# Design review: an antibody Fv against Mini-ribonuclease 3

The target is Mini-ribonuclease 3 from Cyanophyceae, and the binder is an antibody Fv. Every structure and binding effect described here was computed, and none has been confirmed at the bench.

Target sequence: MTLSDTQLRSLSPLALAYIGDAVYELFVRSCYLVPPQRVQAYHRQVVSQVRAEQQAHYLELLRPHLTQAEEEITRRGRNAAPKRRQRAQPADYQQATALEALMGYLYLTDSQRLVEVLSYLPLNEEAP

Starting Fv, VH then VL: VH: EVQLQESGPSLVKPSQTLSLTCSVTGDPNKNSLRSWIRKFPGNKLEYMGYIFAPILTSYHPSLKSRISITRDTSKNQYYLQLNSVTTEDTATYYCASQALEVWGAGTTVTVSS VL: DIVLTQSPATLSVTPGDSVSLSCRASQSIRDKLHWYQQKSHESPRLLIKYASSLLSGIPSRFSGSGSGTDFTLSINSVETEDFGMYFCQQSYNSPETFGGGTKLEIK

Predicted structure:
């Protein structure tokens, strides 16, 4: 998907995070779709990967791989996150919003880079 | 450090299936993006496609009806299968990872009777 | 499909010369243009991503510029190890495509 530069500049960091939440979840759901499982087991695996705490950790894993422009998007997403509505720790929610803003940005501007960035995440790997 | 090595036959007859393996070492992320690229005689490069996660593949449109890229996570290998080959599929085949930042050495495949 | 046209096809230079290689896209690809080097009997090596971002470990004598349709790879003071083929590649639209290459050779 490709937006004009004018359209892209009109999007807030929270709008980017909103679409990025859907993008990230679609990716995660795709990772666990095969082999087939019972829906409750599938759901639990997906939830473990989309929780704010996990997303915050994943953003830290990505930082060495990000361009300067991508780092700026994560900073804007973090700064835009509402602080008073979190169920998770506030820092985790801010970082999760930063990750989602990055996903939304890449979805709209560079789908190959989106796939590359997502491929650094250790989804489906066993925890240490 | 990530390293990739292609293996498979150097000669395949027309109408047969070309099957190549890429073995990956030094990459702990088994869901990394894995790509296949080929170089034709005359220095023309073609991005054939990639695999990312179990079901996320993307193929060059001209190859879509006869290409398959798959993986075996337990062996850290991924595979190229190209059906119904012709002499026009003669090329050096490369596997690559990390968005074409890391390439294998390449393997030359000739399609001939 | 997006066609990338590289020029010149061959560029003959003496070590120490500075050179520029051109890549022109058939339509705007913004900054989604990447540069590769391939020496004889070696695999391609990524030099520059996104028109101007030099990969870690690539000598600073390499630089890239351009956006839209016209892109340039510059080598400041060519060294003997720089001779070989250079390819541009776009990732703006599927299918991803490569240019036809420029051969950099010793005069």
């Amino acid at each position: 998907m490709t937006l004009s530069d004018t359209q892209l500049r009109s999007l807030s960091p929270l709008a980017l995070a909103y679409i990025g939440d859907a993008v990230y979840e679609l990716f995660v759901r795709s990772c666990y779709l095969v082999p087939p499982q019972r829906v409750q087991a599938y759901h639990r695996q997906v939830v473990s990967q989309v929780r704010a705490e996990q997303q915050a950790h994943y953003l830290e894993l990505l930082r060495p791989h990000l361009t300067q422009a991508e780092e700026e998007i994560t900073r804007r997403g973090r700064n835009a996150a509402p602080k008073r509505r979190q169920r998770a720790q506030p820092a985790d929610y801010q970082q999760a919003t930063a990750l989602e803003a990055l996903m939304g940005y890449l979805y709209l501007t560079d789908s190959q880079r989106l796939v590359e960035v997502l491929s650094y995440l250790p989804l489906n790997e066993e925890a240490p | 450090e990530v390293q990739l090595q292609e293996s498979g036959p150097s000669l395949v007859k027309p109408s047969q299936t070309l099957s190549l393996t890429c073995s990956v070492t030094g990459d702990p992320n088994k869901n990394s993006l894995r790509s296949w690229i080929r170089k034709f005689p005359g220095n023309k490069l073609e991005y054939m496609g990639y695999i990312f996660a179990p079901i996320l593949t993307s193929y060059h449109p001209s190859l879509k009806s006869r290409i398959s890229i798959t993986r075996d996570t337990s062996k850290n290998q991924y595979y190229l299968q190209l059906n119904s080959v012709t002499t026009e599929d003669t090329a050096t085949y490369y596997c690559a990872s990390q968005a074409l930042e890391v390439w294998g050495a390449g393997t030359t495949v000739t399609v001939s009777s | 499909d997006i066609v990338l046209t590289q020029s010149p096809a061959t560029l003959s230079v003496t070590p120490g010369d500075s050179v520029s290689l051109s890549c022109r896209a058939s339509q705007s690809i913004r900054d989604k243009l990447h540069w590769y080097q391939q020496k004889s009997h070696e695999s391609p090596r990524l030099l520059i991503k996104y028109a101007s971002s030099l990969l870690s470990g690539i000598p600073s004598r390499f630089s890239g510029s351009g956006s839209g349709t016209d892109f340039t790879l510059s080598i400041n003071s060519v060294e003997t190890e720089d001779f070989g083929m250079y390819f541009c590649q776009q990732s703006y639209n599927s299918p991803e495509t490569f240019g036809g290459g420029t051969k950099l050779e010793i005069k």

Residues are numbered sequentially along each chain, not by an antibody scheme.

The site poses a mixed chemical problem. Target Phe27, Val34, Val115 and Leu118 offer a greasy surface on and beside helices, interrupted by the small residues Ser30, Cys31 and Ser119. Around it lie charged and polar groups: Asp5, Asp110, Gln112, Arg113 and Glu116. A binder has to bury nonpolar side chains in the first region and match charge and polarity in the second.

In the starting model, VH covered the greasy part, with Phe52 against target Phe27, Val115, Leu118 and Ser119, and Leu56 against Phe27 and Ser30. VL covered the polar part, where Arg30 paired with target Asp5, Lys32 with Asp110 and Lys49 with Glu116. This Fv was the first reference.

## 1. VH positions 33 and 54

The first variant changed VH leucine 33 to phenylalanine and VH proline 54 to tyrosine. The pair was expected to hurt binding, so the reference stood. Leu33, in CDR-H1, had made light contact with target Val115 and Ser119; Pro54, in CDR-H2, had lightly met Cys31 and Val34. With both edits the model no longer placed the binder reliably. Added aromatic bulk may have been hard to accommodate, but the two edits were not separated.

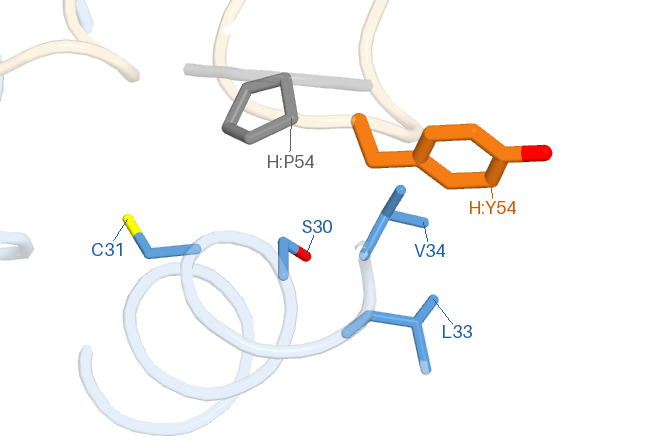
VH proline 54 to tyrosine near target Ser30, Cys31, Leu33 and Val34, with the old side chain gray, the new one orange and target residues blue. In every panel, a dashed line is a polar contact in that particular model; the text counts only contacts that most of the models share.

## 2. VH position 28

This variant changed VH proline 28 to isoleucine, in CDR-H1. It was expected to make no real difference, and the reference was kept. Both side chains only grazed target Glu125. Elsewhere, VH Asn31 gained a hydrogen bond to target Asn124 and VH Leu33 settled against Val115, yet neither gain shifted the prediction. Position 28 probably sat too far out on the edge to matter much.

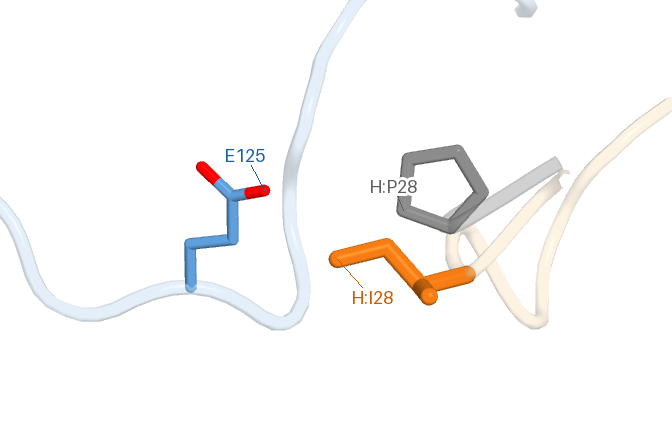
VH proline 28 to isoleucine near target Glu125, with the old binder laid onto the new pose.

## 3. VH position 29

Here VH asparagine 29 became threonine, also in CDR-H1. The expected effect was again close to nil, and the reference did not change. Asn29 had hydrogen-bonded to the backbone of target Ser119 and Tyr120. Thr29 gave that up and rested against Asn124 instead. Meanwhile VH Asn31 packed against target Phe27 and hydrogen-bonded to the backbone of Leu118 and Leu121. Those new contacts may have offset the lost ones.

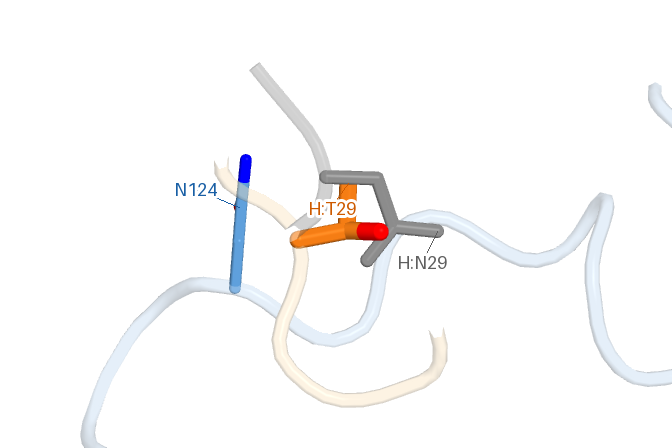
VH asparagine 29 to threonine near target Asn124, with the old binder laid onto the new pose.

## 4. VH positions 50 and 101, VL position 91

Three edits came together: VH tyrosine 50 to asparagine, VH glutamate 101 to aspartate, and VL serine 91 to aspartate. The variant was expected to hurt, and the reference was retained. Tyr50 in CDR-H2 had packed on target Val115, Glu101 in CDR-H3 had sat near the like-charged Glu116, and Ser91 in CDR-L3 had lightly touched Asp110 and Gln112. None of the replacements had a dependable modelled position. A new negative charge at VL 91, close to Asp110, is one plausible cause, though the blame cannot be divided among the three.

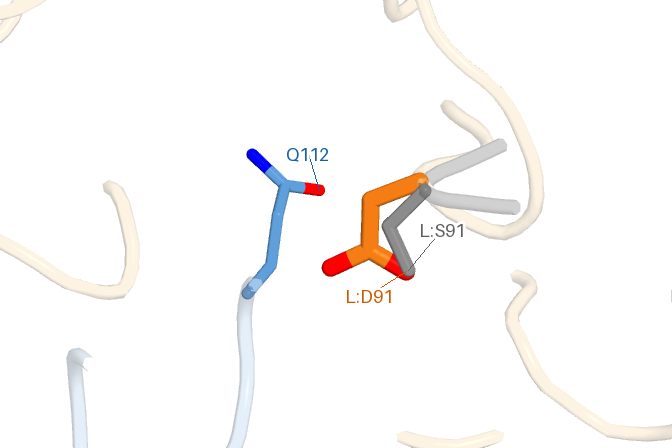
VL serine 91 to aspartate near target Gln112.

## 5. VL position 50

This variant changed VL tyrosine 50 to arginine, in CDR-L2. It was expected to hurt, leaving the reference in place. Tyr50 had lain against target Arg113, a neutral aromatic ring beside a positive charge. The arginine variant gave no trustworthy placement. Setting one positive side chain against another probably introduced repulsion.

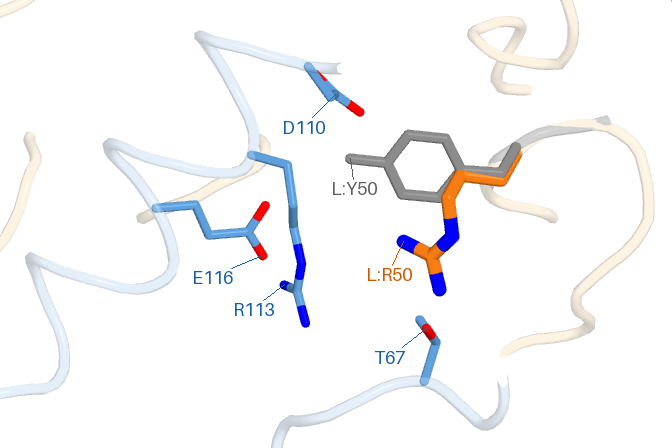
VL tyrosine 50 to arginine near target Thr67, Asp110, Arg113 and Glu116, with the variant laid onto the earlier design's pose.

## 6. VH position 33 and VL position 92

VH leucine 33 to aspartate was combined with VL tyrosine 92 to proline. The combination was expected to hurt, and the reference carried on unchanged. Leu33 had lightly touched target Val115 and Ser119, while Tyr92, in CDR-L3, had only brushed Thr2. The model could not settle on a pose for the variant. A charged aspartate facing nonpolar Val115 was likely unfavorable, but the proline edit may also have contributed.

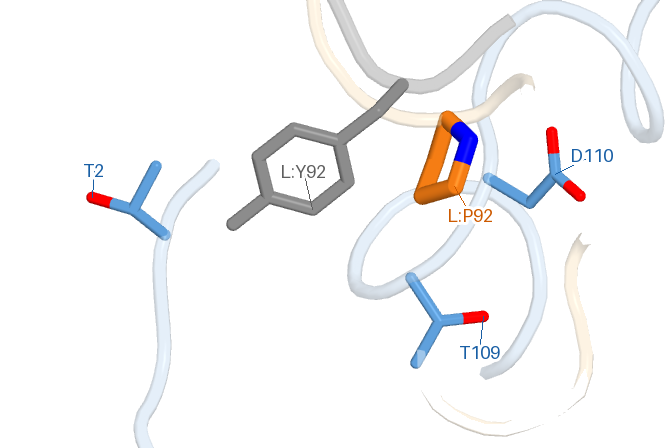
VL tyrosine 92 to proline near target Thr2, Thr109 and Asp110.

## 7. VH positions 32 and 52

VH serine 32 to glycine and VH phenylalanine 52 to leucine were made together. Little change was expected, and the reference remained as before. Position 32 kept its faint contact with target Ser119. Leu52 still packed on Phe27, Val115 and Ser119, losing only the Leu118 contact that Phe52 had made. Leucine is also nonpolar, which may be why this greasy patch tolerated it.

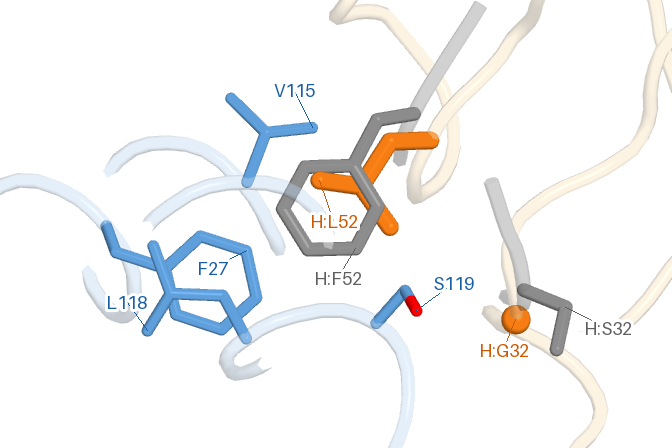
VH phenylalanine 52 to leucine and serine 32 to glycine near target Phe27, Val115, Leu118 and Ser119.

## 8. VL position 91

This variant carried a single edit, VL serine 91 to glutamate. It was expected to hurt, so the reference was not replaced. Ser91 had sat lightly beside target Asp110 and Gln112, and the glutamate version produced no reliable pose. As with aspartate at this position, a negative charge near Asp110 was probably unwelcome, and here no other edit clouded the result.

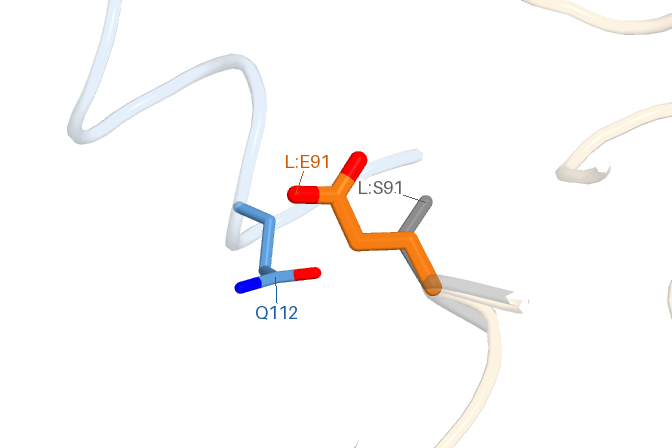
VL serine 91 to glutamate near target Gln112, with the variant laid onto the earlier design's pose.

## 9. VH position 53

VH alanine 53 became glycine, in CDR-H2. The edit was expected to help, and this variant became the new reference. Ala53 had made only slight contact with target Cys31, and Gly53 made no lasting contact at all. The contacts therefore do not explain the predicted gain.

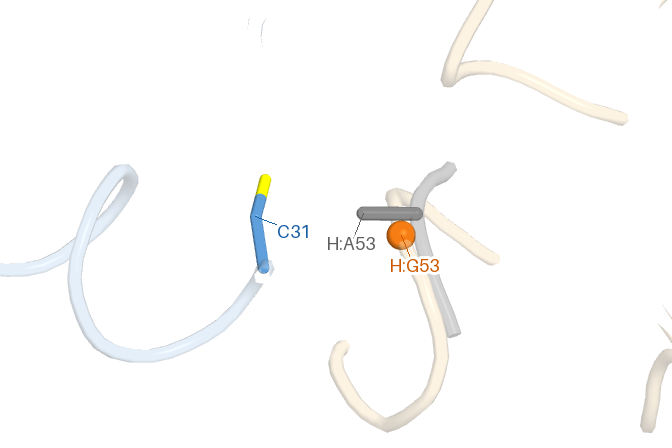
VH alanine 53 to glycine near target Cys31.

## 10. VH positions 30, 31 and 50

Three edits were combined: VH lysine 30 to arginine, VH asparagine 31 to glutamine and VH tyrosine 50 to phenylalanine. Together they were expected to hurt badly, and the glycine 53 reference was kept. In that reference Lys30 grazed target Asn124, Asn31 had no stable partner and Tyr50 packed on Val115. The variant lost any dependable pose. All three replacements were chemically conservative, so the size of the drop remains unexplained and unassigned.

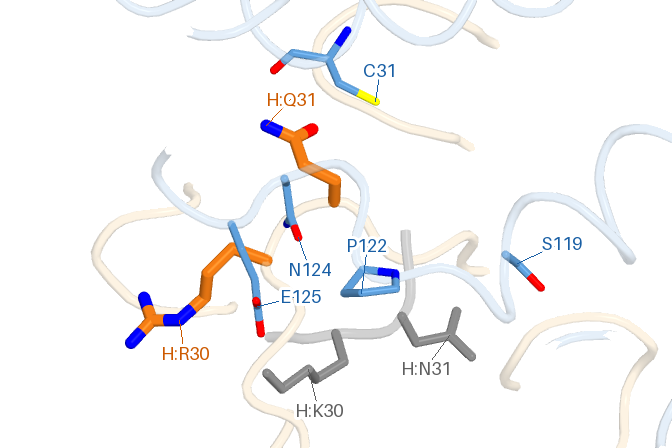
VH asparagine 31 to glutamine and lysine 30 to arginine near target Cys31, Ser119, Pro122, Asn124 and Glu125, with the variant laid onto the earlier design's pose.

## 11. VH position 56

VH leucine 56 was changed to glutamate, in CDR-H2. This lone edit was expected to hurt severely, and the reference held. Leu56 had packed on target Phe27 and Ser30; with glutamate the modelled interface became unreliable. A charged side chain was probably a poor substitute for a nonpolar one against Phe27.

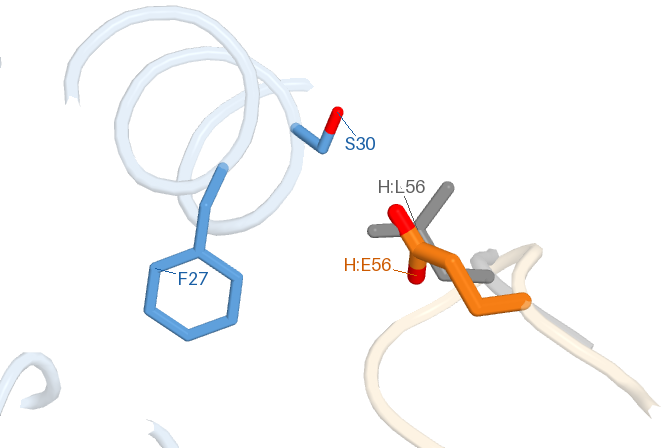
VH leucine 56 to glutamate near target Phe27 and Ser30.

## 12. VH positions 32 and 33

VH serine 32 to threonine was paired with VH leucine 33 to isoleucine. The pair was expected to hurt, and the reference was left alone. Thr32 kept the light touch on target Ser119. Ile33 kept Val115 and even added contacts with Glu116 and Ser119, so the contact pattern does not account for the loss. Nor can it be pinned on either edit alone.

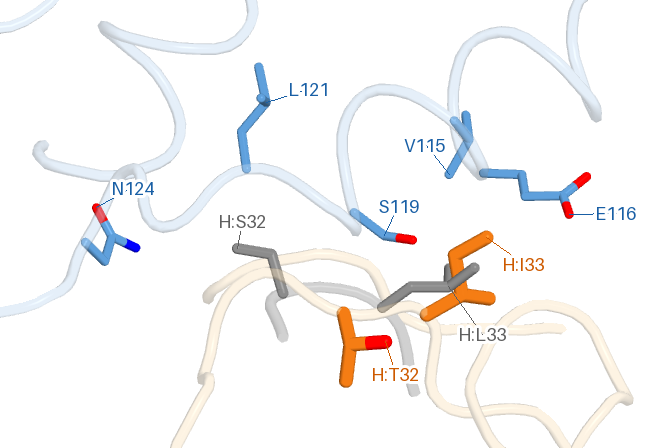
VH leucine 33 to isoleucine and serine 32 to threonine near target Val115, Glu116, Ser119, Leu121 and Asn124.

## 13. VH position 98, VL positions 94 and 96

This variant joined VH glutamine 98 to asparagine, VL serine 94 to isoleucine and VL glutamate 96 to glutamine. It was expected to help and became the new reference. Asn98 and Ile94 lost the faint contacts of their predecessors, with target Ser119 and Tyr120 and with Gln112 respectively. Gln96 kept both the hydrogen bond to Gln112 and the packing against it, without glutamate's charge. VH Asn31 also gained packing on Ser119 and a hydrogen bond to its backbone, and VL Ser91 came to pack on Gln112. These gains may have contributed, but no single edit can claim the credit.

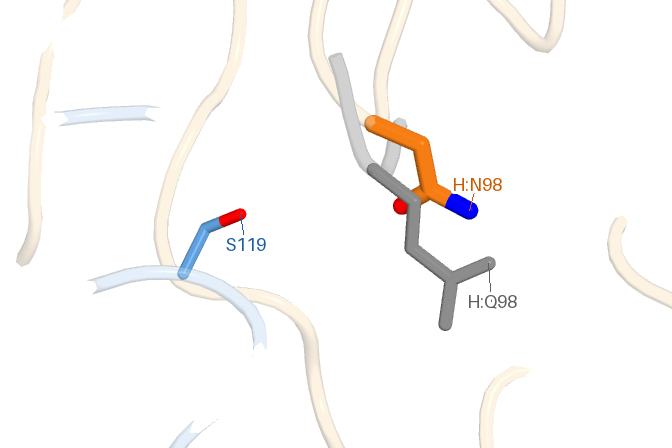
VH glutamine 98 to asparagine near target Ser119.

## 14. VH position 33

VH leucine 33 was changed to valine, this time alone. It was expected to hurt, and the reference stayed put. Val33 still packed on target Val115, but VH Asn31 lost its contacts with Ser119 and VH Phe52 lost Leu123. The site seemed to depend on leucine's particular size and shape, not merely on a nonpolar residue.

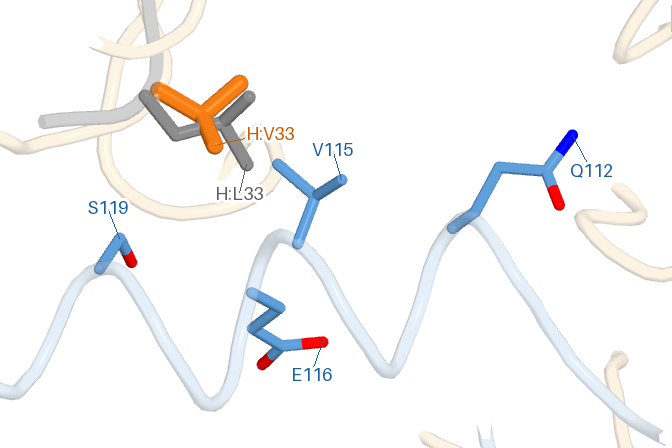
VH leucine 33 to valine near target Gln112, Val115, Glu116 and Ser119.

## 15. VH position 99

VH alanine 99 became glutamine, in CDR-H3. The edit was expected to hurt badly, and the reference was preserved. Gln99 still packed on target Glu116 and added a hydrogen bond to Tyr120, but the whole pose moved. VH Asn29 and Lys30 found new partners, while VH Phe52 lost Leu123, Pro54 lost Val34 and Ile55 lost Ser30. The larger side chain may have pushed the binder away from its greasy contacts.

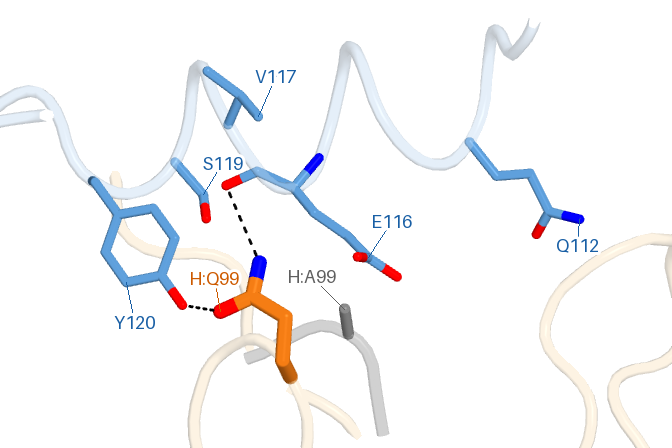
VH alanine 99 to glutamine near target Gln112, Glu116, Val117, Ser119 and Tyr120.

## 16. VH position 56 and VL position 91

VH leucine 56 to isoleucine was combined with VL serine 91 to threonine. The pair was expected to help, and it became the reference. Ile56 kept the packing on target Phe27 and Ser30. Thr91 exchanged Ser91's packing on Gln112 for a hydrogen bond from its own backbone to the same residue. Both replacements preserved the uncharged character of their positions, but their separate contributions are unknown.

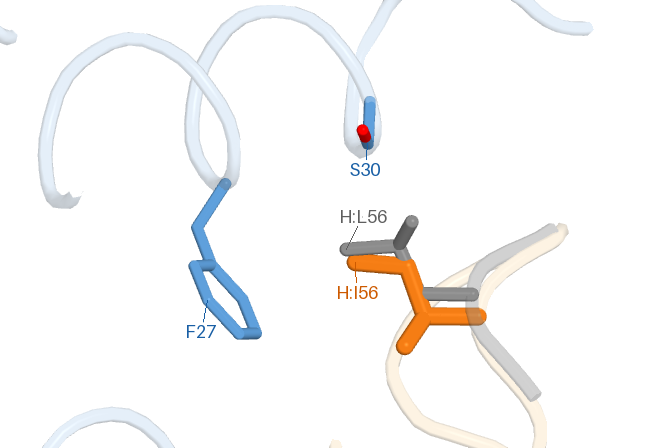
VH leucine 56 to isoleucine near target Phe27 and Ser30.

## The final design

That last variant was the best overall. It was predicted to bind far better than the starting Fv, with moderate confidence in its modelled interface. It carried VH glycine 53, isoleucine 56 and asparagine 98, and VL threonine 91, isoleucine 94 and glutamine 96.

Final Fv, VH then VL: VH: EVQLQESGPSLVKPSQTLSLTCSVTGDPNKNSLRSWIRKFPGNKLEYMGYIFGPIITSYHPSLKSRISITRDTSKNQYYLQLNSVTTEDTATYYCASNALEVWGAGTTVTVSS VL: DIVLTQSPATLSVTPGDSVSLSCRASQSIRDKLHWYQQKSHESPRLLIKYASSLLSGIPSRFSGSGSGTDFTLSINSVETEDFGMYFCQQTYNIPQTFGGGTKLEIK

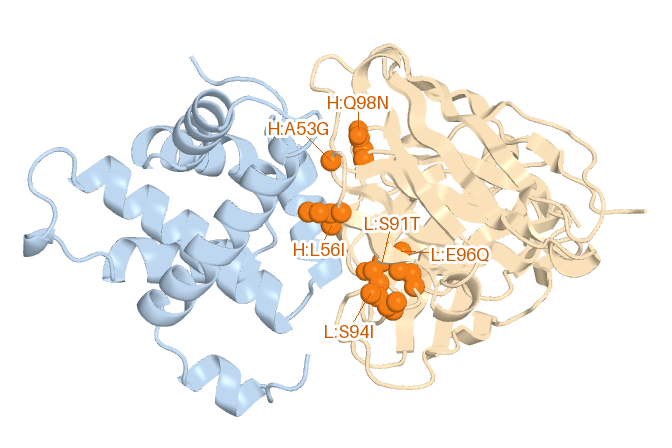
The whole final complex, with the target pale blue, the binder pale orange and the side chains that differ from the start shown as orange spheres.

## What this target wants from a binder

The predictions favor a nonpolar VH surface against target Phe27, Ser30 and Val115. VH 56 should be leucine or isoleucine, not glutamate. VH 52 should be a large nonpolar residue; leucine was tolerated there alongside another edit. VH 33 is best left as leucine: valine alone was expected to hurt, as were phenylalanine, isoleucine and aspartate in combinations. VH Tyr50 also looks worth keeping, though both replacements were tested only alongside other edits.

Small residues suit two VH positions: glycine at 53 and alanine at 99, where glutamine was expected to be costly. VH 28 and 29 appear more forgiving.

On VL, position 91 favors a small, uncharged residue and should not carry a negative charge near target Asp110. VL Tyr50 suits Arg113, and arginine there should be avoided. Glutamine at VL 96 fits well against Gln112, though its own share of the gain is unproven. VL Arg30, Lys32 and Lys49 pair with target Asp5, Asp110 and Glu116; they were never varied, so keeping them is the cautious choice.